User: Which surface of the response regulator receiver protein from Maricaulis does this minibinder cover?

Target: MNMPRPARILLVEDNSGDEFLVRDAFERGRARHQLEVVRDGEAALDRLRGLGEHSEKQAPDLILLDLNLPKIDGRDVLKSVKTDKALASIPVLVLTTSSAQSDVTGCYSLHANAYLTKPFDALGYEEIVEAVENFWFATAVLPSQNPAPH

Starting binder: PTKEEVEALVEMLLELAAKNKSVFQFRIVFLLYLQYVFGDIVIELGENKFAVKLDDGEKFEFEVDYEEAYKRLKAQ

In silico complex, binder last:
């Protein structure tokens, strides 16, 4: 039986309450995980771009991204990730309070993998995390056109 | 990939995603599957519209009605 390694999740979120809800949902989930949190867009890009500078750190398998971030806005983070060939293969799920159509359209034009409005309660977060877990387990059997080096 | 290969893969991914408990999870998982399987040759044109770059240089565009697809696949 091939068990997947713990998924490496990068959460970009400046609100400690929202961070707790995500962390709690992953901790209550059924899969092993490594959750790393950065609290602004500058820290997110430094973390992602510093892979060579931080040789022991590995690329995340998935990014959960809030649009409303101090310093560098989440849309600029998304654009930077999706236009950098070393990072573009990393799935990005936008998880934010905004439901404005311009934000939704903008994120898809920048190739966000999904745009999700933050749930109102812990159950909604559990539902999102369960989907992420289901995806991660499926990677053991799904074909990959070009498995990215990490 | 050829158009036929893309069509077959997309249907397989929809069927696998439909094993989830809700249309909400179905959509999330399907989107993640698309990225994982197709990588940079898939272009997301909107919440439910996509294009995949084919071997011959053409694009194959498709749309997913998540509610209808989920309902159909769960009935099977």
């Amino acid at each position: 039986m091939n068990m997947p390694r713990p998924a490496r999740i990068l959460l970009v979120e400046d609100n400690s309450g929202d961070e707790f809800l995500v962390r709690d949902a992953f901790e209550r989930g059924r899969a092993r995980h490594q959750l790393e949190v950065v609290r602004d867009g500058e820290a997110a890009l430094d973390r992602l771009r510093g892979l060579g500078e931080h040789s022991e750190k590995q690329a995340p398998d998935l990014i959960l991204l809030d649009l409303n971030l101090p310093k560098i806005d989440g849309r600029d983070v998304l654009k930077s990730v999706k236009t950098d060939k070393a990072l573009a293969s990393i799935p990005v799920l936008v998880l934010t309070t905004s439901s404005a159509q311009s934000d939704v359209t903008g994120c898809y034009s920048l190739h966000a993998n999904a745009y999700l409005t933050k749930p109102f309660d812990a159950l909604g977060y559990e539902e999102i995390v369960e989907a992420v877990e289901n995806f991660w387990f499926a990677t053991a059997v799904l074909p990959s056109q070009n498995p990215a080096p990490h | 990939p050829t158009k036929e290969e893309v069509e077959a893969l997309v249907e397989m991914l929809l069927e696998l995603a439909a094993k989830n408990k809700s249309v909400f999870q179905f959509r999330i998982v399907f989107l993640l599957y698309l990225q994982y399987v197709f990588g940079d040759i898939v272009i997301e044109l909107g919440e439910n519209k996509f294009a995949v770059k084919l071997d011959d240089g053409e694009k194959f565009e498709f749309e997913v009605d998540y509610e209808e697809a989920y309902k159909r696949l769960k009935a099977q």

Advisor: It covers a largely hydrophobic patch that includes the target's strand residues Leu93 and Leu116, helix residues Ala131 and Phe135, and the tail around Leu142. The binder's second helix lies across it, with polar contacts at the rim. All structures and outcomes here are computed rather than measured, so they may be mistaken.

User: Can G39P be regarded as beneficial for engaging the target?

Advisor: Yes, it is predicted to be beneficial, and it becomes the running best. The binder's loop residue Gly39 has no steady contact, whereas proline rests against target Gln145. Proline may also stiffen the loop, though contacts shift elsewhere too.

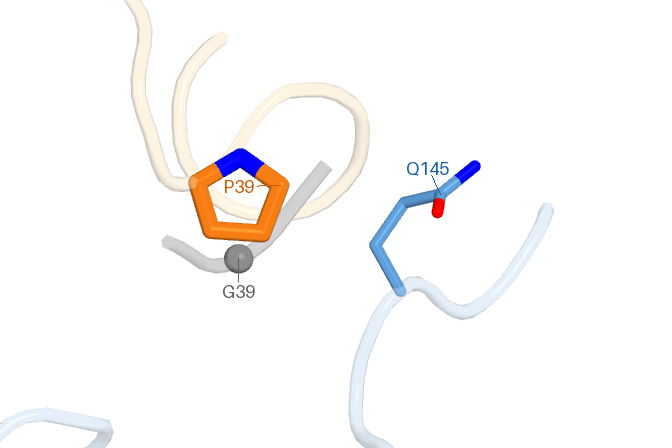
G39P beside target Gln145, with the old side chain gray, the new one orange and the target's residues blue. Dashes in these pictures mark polar contacts in a single prediction; a bond that most other predictions lack is treated as absent in the text.

User: Sort Y33I into a bin: stronger binder, weaker binder, or no change.

Advisor: A far weaker binder, by prediction. Tyr33, in the binder's second helix, lies against target Phe135, Ala138 and Leu142, but with isoleucine no reliable pose emerges. A shorter, beta-branched side chain may suit both the helix and this patch poorly.

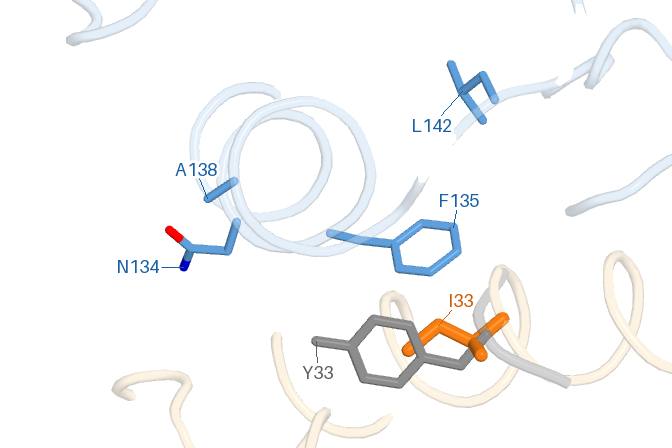
Y33I with target Phe135, Ala138 and Leu142.

User: How does the G46S variant bind compared with the running best?

Advisor: It is predicted to bind far more weakly, so glycine stays. The binder's loop residue Gly46 only grazes target Gln101, and the variant cannot be placed with confidence. That faint contact does not explain the loss.

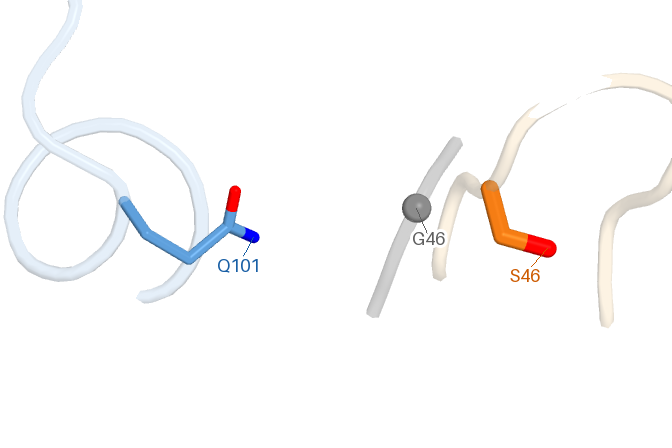
G46S with target Gln101.

User: Classify binding with V37N and I43H as increased, decreased, or unchanged.

Advisor: Decreased, in the prediction. The binder's helical Val37 sits against target Pro143, while asparagine only brushes target Gln145. Binder strand position 43 meets target Tyr108 with either side chain. Lost nonpolar packing may be responsible, but this round does not separate the mutations.

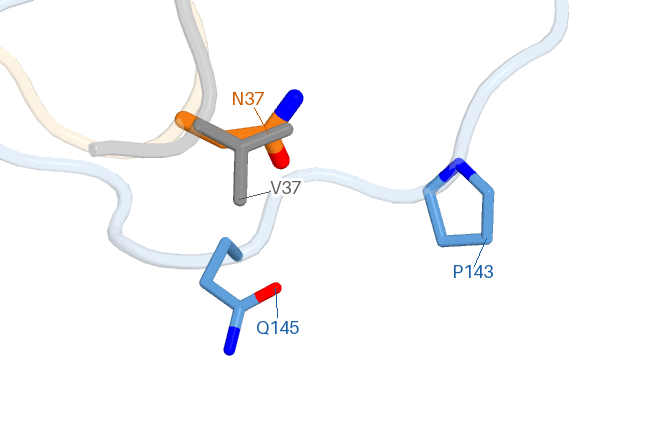
V37N with target Pro143 and Gln145.

User: Does L31Y with E47L improve on the running best?

Advisor: No, predicted binding declines sharply. The binder's helical Leu31 lightly touches target Tyr108, Asn113 and Ala114, while its loop residue Glu47 meets target Val104 and hydrogen-bonds to Tyr108. The variant has no trustworthy pose, so crowding by tyrosine and loss of that bond are only possibilities.

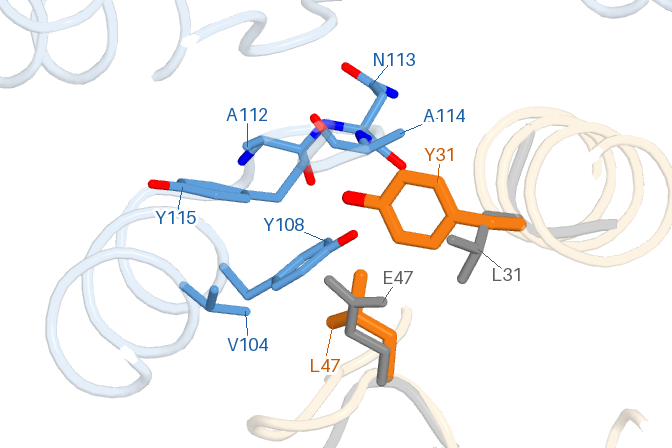
L31Y and E47L laid onto the earlier pose, with target Val104, Tyr108 and Ala114.

User: Tell me whether E44P affects binding.

Advisor: It seems to: predicted binding improves, and E44P joins G39P in the running best. Glu44, on the binder's first strand, has no steady contact by this stage. Proline nestles against target His111 and Ala112, with a backbone hydrogen bond to His111. Its ring may hold the backbone in a shape that suits this loop.

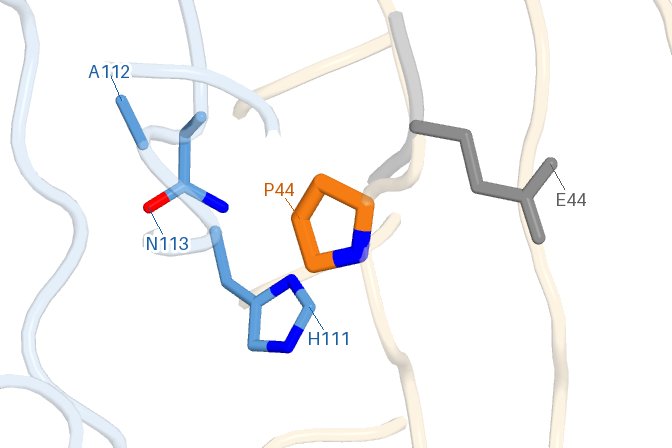
E44P with target His111, Ala112 and Asn113, the old binder laid onto the new pose.

User: Is R27V beneficial for engaging the target?

Advisor: No, it is predicted to be highly detrimental. The binder's helical Arg27 skims target Tyr108, Ala114, Tyr115 and Leu116. Valine makes no lasting contact, and the binder adopts a different pose. Arginine's long reach may help orient the helix despite its light touch.

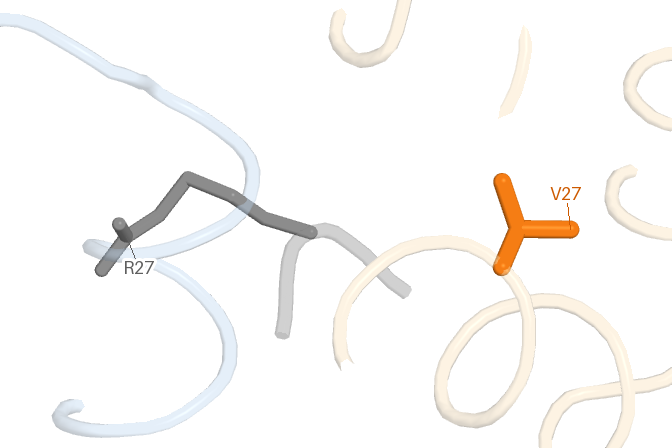
R27V, the old binder laid onto the new pose, with no target residue near enough to draw.

User: Where does L32A with L45E belong: stronger, weaker, or no change?

Advisor: Far weaker, as modelled. The binder's helical Leu32 fits among target Pro91, Leu93, Val132 and Phe135, whereas alanine meets Phe135 and Trp136 in a shifted pose. Binder loop position 45 makes only glancing contacts either way. An underfilled hydrophobic pocket is plausible, but the new charge could also contribute.

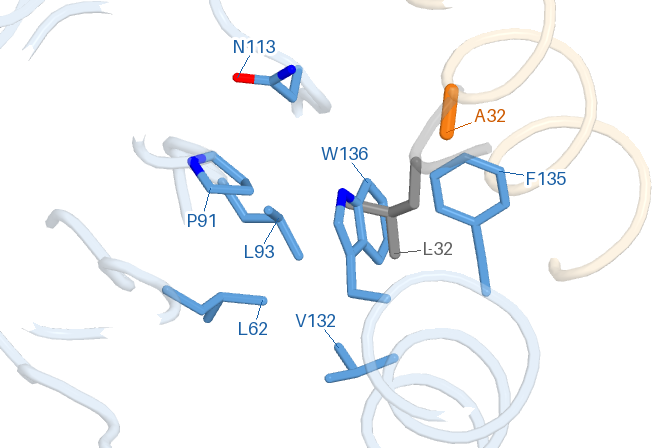
L32A with target Pro91, Leu93, Val132, Phe135 and Trp136.

User: Describe how I28F binds relative to the running best.

Advisor: It is expected to bind far more weakly. The binder's helical Ile28 contacts target Leu116 and Ala131, and phenylalanine also reaches Leu93, Ala114, Ile128 and Val132. Yet binder Leu32, Gln35 and Pro44 each lose some packing, suggesting that the bulky ring unseats other parts of the interface.

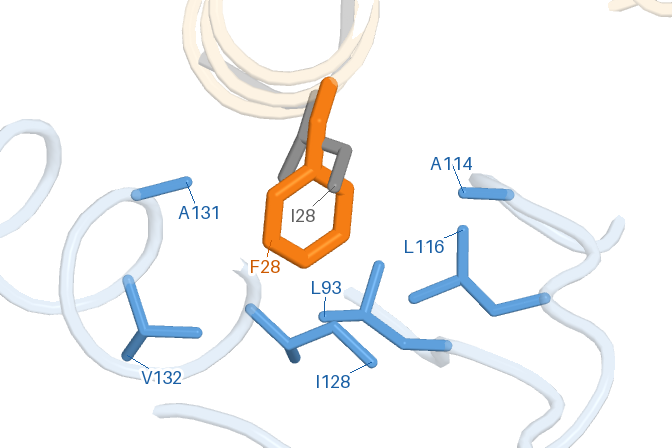
I28F with target Leu93, Leu116, Ile128 and Ala131.

User: Is binding increased, decreased, or unchanged by P44N?

Advisor: Predicted binding is decreased. Asparagine on the binder's strand hydrogen-bonds to the backbone of target Asn113 but gives up proline's contacts with target His111 and Ala112. The new bond apparently cannot replace that fit.

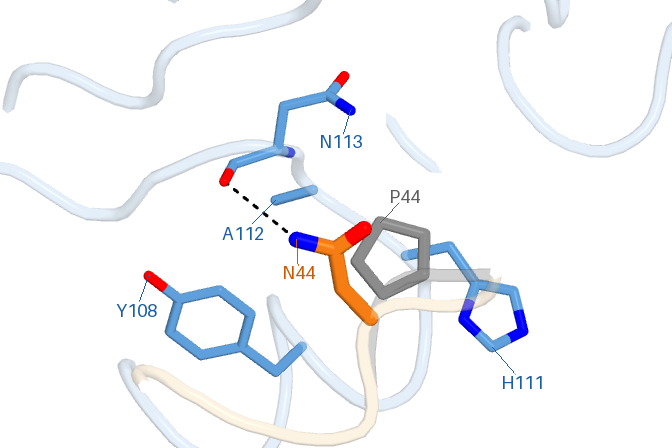
P44N with target His111, Ala112 and Asn113.

User: Compared with the running best, has Y36E improved binding?

Advisor: No, computed binding has declined. The binder's helical Tyr36 spans target Phe135, Thr139, Leu142, Ser144 and Gln145, and hydrogen-bonds to the Ser144 backbone. Glutamate keeps only Phe135 and Leu142, nonpolar neighbours that probably suit its charge poorly.

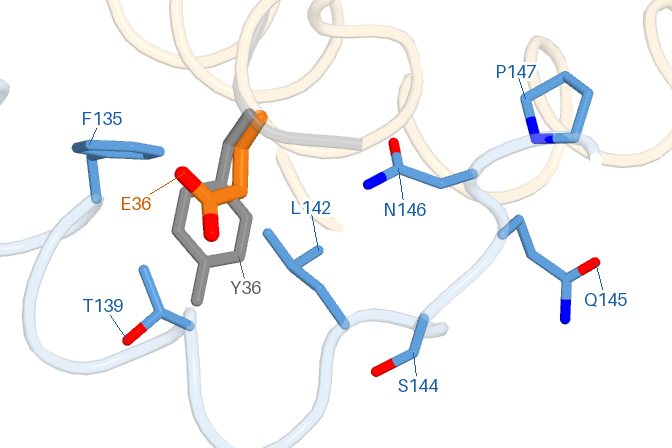
Y36E with target Phe135, Thr139, Leu142 and Ser144.

User: Do I28L and Y36S together affect binding?

Advisor: They seem to: predicted binding weakens greatly. In the binder's helix, Leu28 keeps isoleucine's partners and adds target Leu93 and Ile128, while Ser36 retains only target Phe135. Losing the aromatic ring is a likely cost, though neither mutation is tested alone.

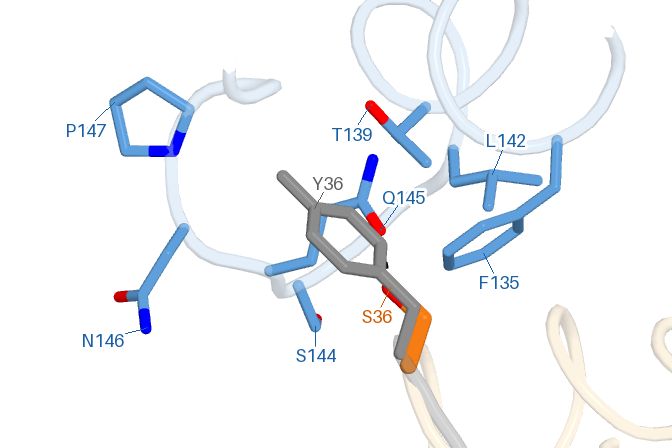
Y36S with target Phe135, Thr139, Leu142 and Ser144.

User: Can P44T be considered beneficial?

Advisor: No, it is modelled as strongly detrimental. Threonine loses the binder strand's hold on target His111 and Ala112 and finds no steady replacement. Binder Leu31 and Gln35 also lose contacts, so proline may help seat the neighbouring helix.

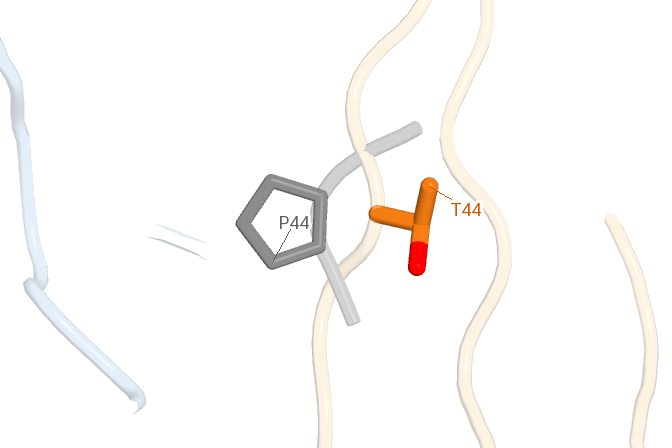
P44T, the old binder laid onto the new pose, with no target residue near enough to draw.

User: Sort D40Y as stronger, weaker, or no change.

Advisor: Weaker, by prediction. The binder's loop residue Asp40 just brushes target Ser89, while tyrosine leans on Ser89 and Pro147. Binder Pro44 loses its contact with target Ala112, but other packing is gained, so the contacts give no clear explanation.

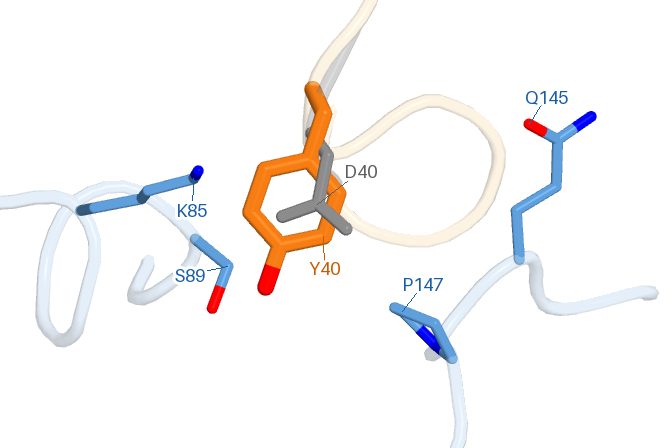
D40Y with target Ser89, Gln145 and Pro147.

User: How does E47I compare with the running best?

Advisor: It is predicted to bind about equally well, so glutamate stays. The binder's loop residue Glu47 now lies against target Tyr108, and isoleucine adds target Val104. Extra hydrophobic contact at this edge seems to bring little.

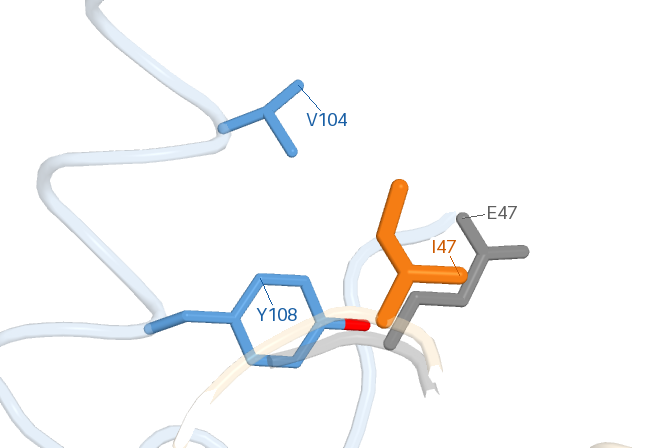
E47I with target Val104 and Tyr108.

User: Classify the effect of P39R on binding.

Advisor: Essentially unchanged in the prediction, so proline is kept. In the current pose, binder Pro39 only grazes target Ser89, and arginine rests against it more fully. This loop position appears to accept quite different side chains.

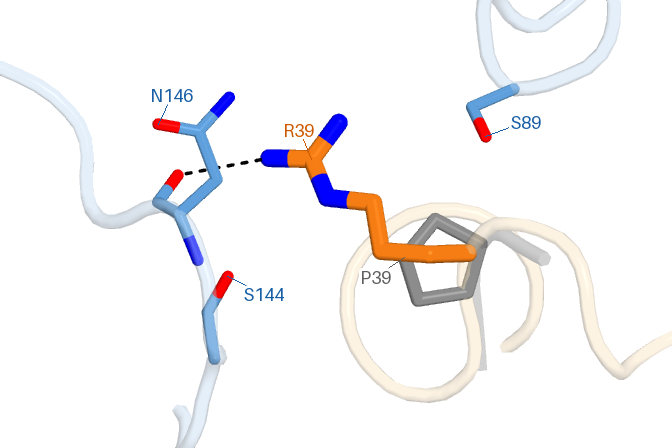
P39R with target Ser89, Ser144 and Asn146.

User: Does the version with Y36R and E47R have improved binding?

Advisor: No, predicted binding declines steeply. Binder Tyr36 normally bridges the target's helix and tail, and binder Glu47 meets target Tyr108, but the variant yields no dependable pose. A cost from replacing tyrosine would fit earlier rounds, although E47R may share the blame.

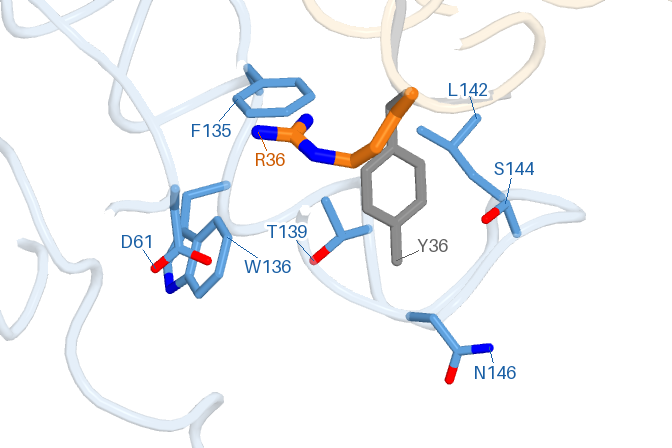
Y36R laid onto the earlier pose, with target Phe135, Thr139 and Leu142.

User: Tell me whether N20V affects binding.

Advisor: It seems to: modelled binding weakens greatly. Asn20, in the loop before the binder's second helix, hydrogen-bonds to target Asn134. Valine's side chain cannot make that bond and hardly touches it. Contacts also rearrange along the helix, suggesting that the bond helps position it.

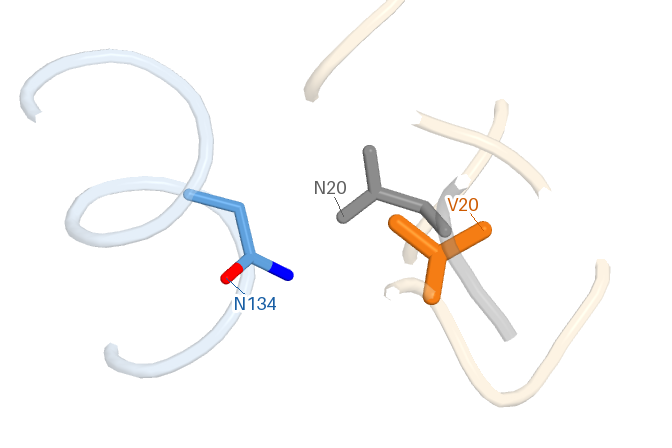
N20V with target Asn134.

User: Can Y33M with G46S be regarded as beneficial?

Advisor: Yes, the pair is predicted to be beneficial and is carried forward. Binder Met33 keeps tyrosine's contacts with target Phe135 and Leu142 but not Ala138. Binder Ser46 grazes target Tyr108 as glycine does, and binder Pro39 regains target Gln145.

Flexible, unbranched methionine may fit the helix where isoleucine does not. Still, neither mutation can take sole credit: G46S alone fares badly in its earlier round, but that design lacks Pro44.

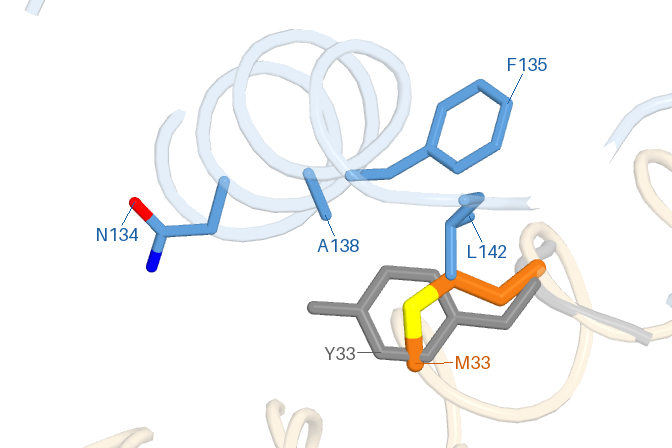
Y33M with target Phe135, Ala138 and Leu142.

User: Which design is best overall?

Advisor: The one carrying Y33M, G39P, E44P and G46S: PTKEEVEALVEMLLELAAKNKSVFQFRIVFLLMLQYVFPDIVIPLSENKFAVKLDDGEKFEFEVDYEEAYKRLKAQ

It is predicted to bind far better than the starting design, and its interface is modelled with confidence.

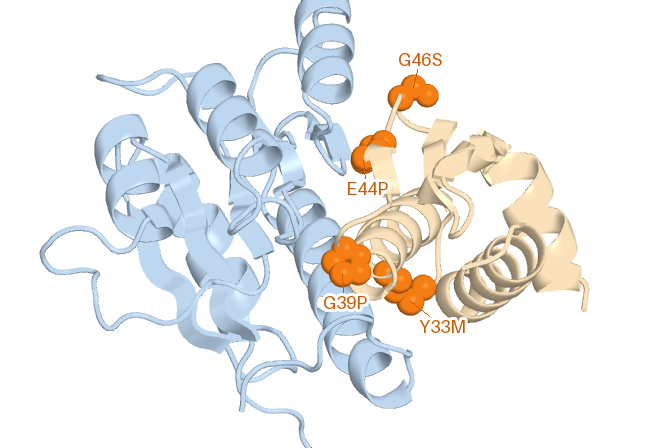
The final complex, with the target pale blue, the binder pale orange and side chains that differ from the start as orange spheres.

User: What does this target want from a binder?

Advisor: The predictions favor a helix whose hydrophobic side chains are sized to the patch. On the binder, that means isoleucine at 28 against target Leu116 and Ala131, probably leucine at 32 beside target Val132 and Phe135, and methionine or tyrosine at 33 against target Phe135 and Leu142. Tyrosine at 36 extends the packing to the target's tail.

Around that core, they favor binder Asn20 bonding to target Asn134, the long Arg27, and Pro44 against target His111 and Ala112. Proline is preferred to glycine at binder position 39, where arginine does about as well, and position 47 accepts glutamate or isoleucine. Binder Lys21, Phe24, Gln25 and Gln35 also contact the target, but no round tests them.

The predictions argue against a bulky ring at binder position 28, isoleucine at 33, small or charged replacements at 36, valine at 20 or 27, tyrosine at 40, and giving up Pro44. They favor mutations that keep the whole interface seated over those that merely add contacts at one spot.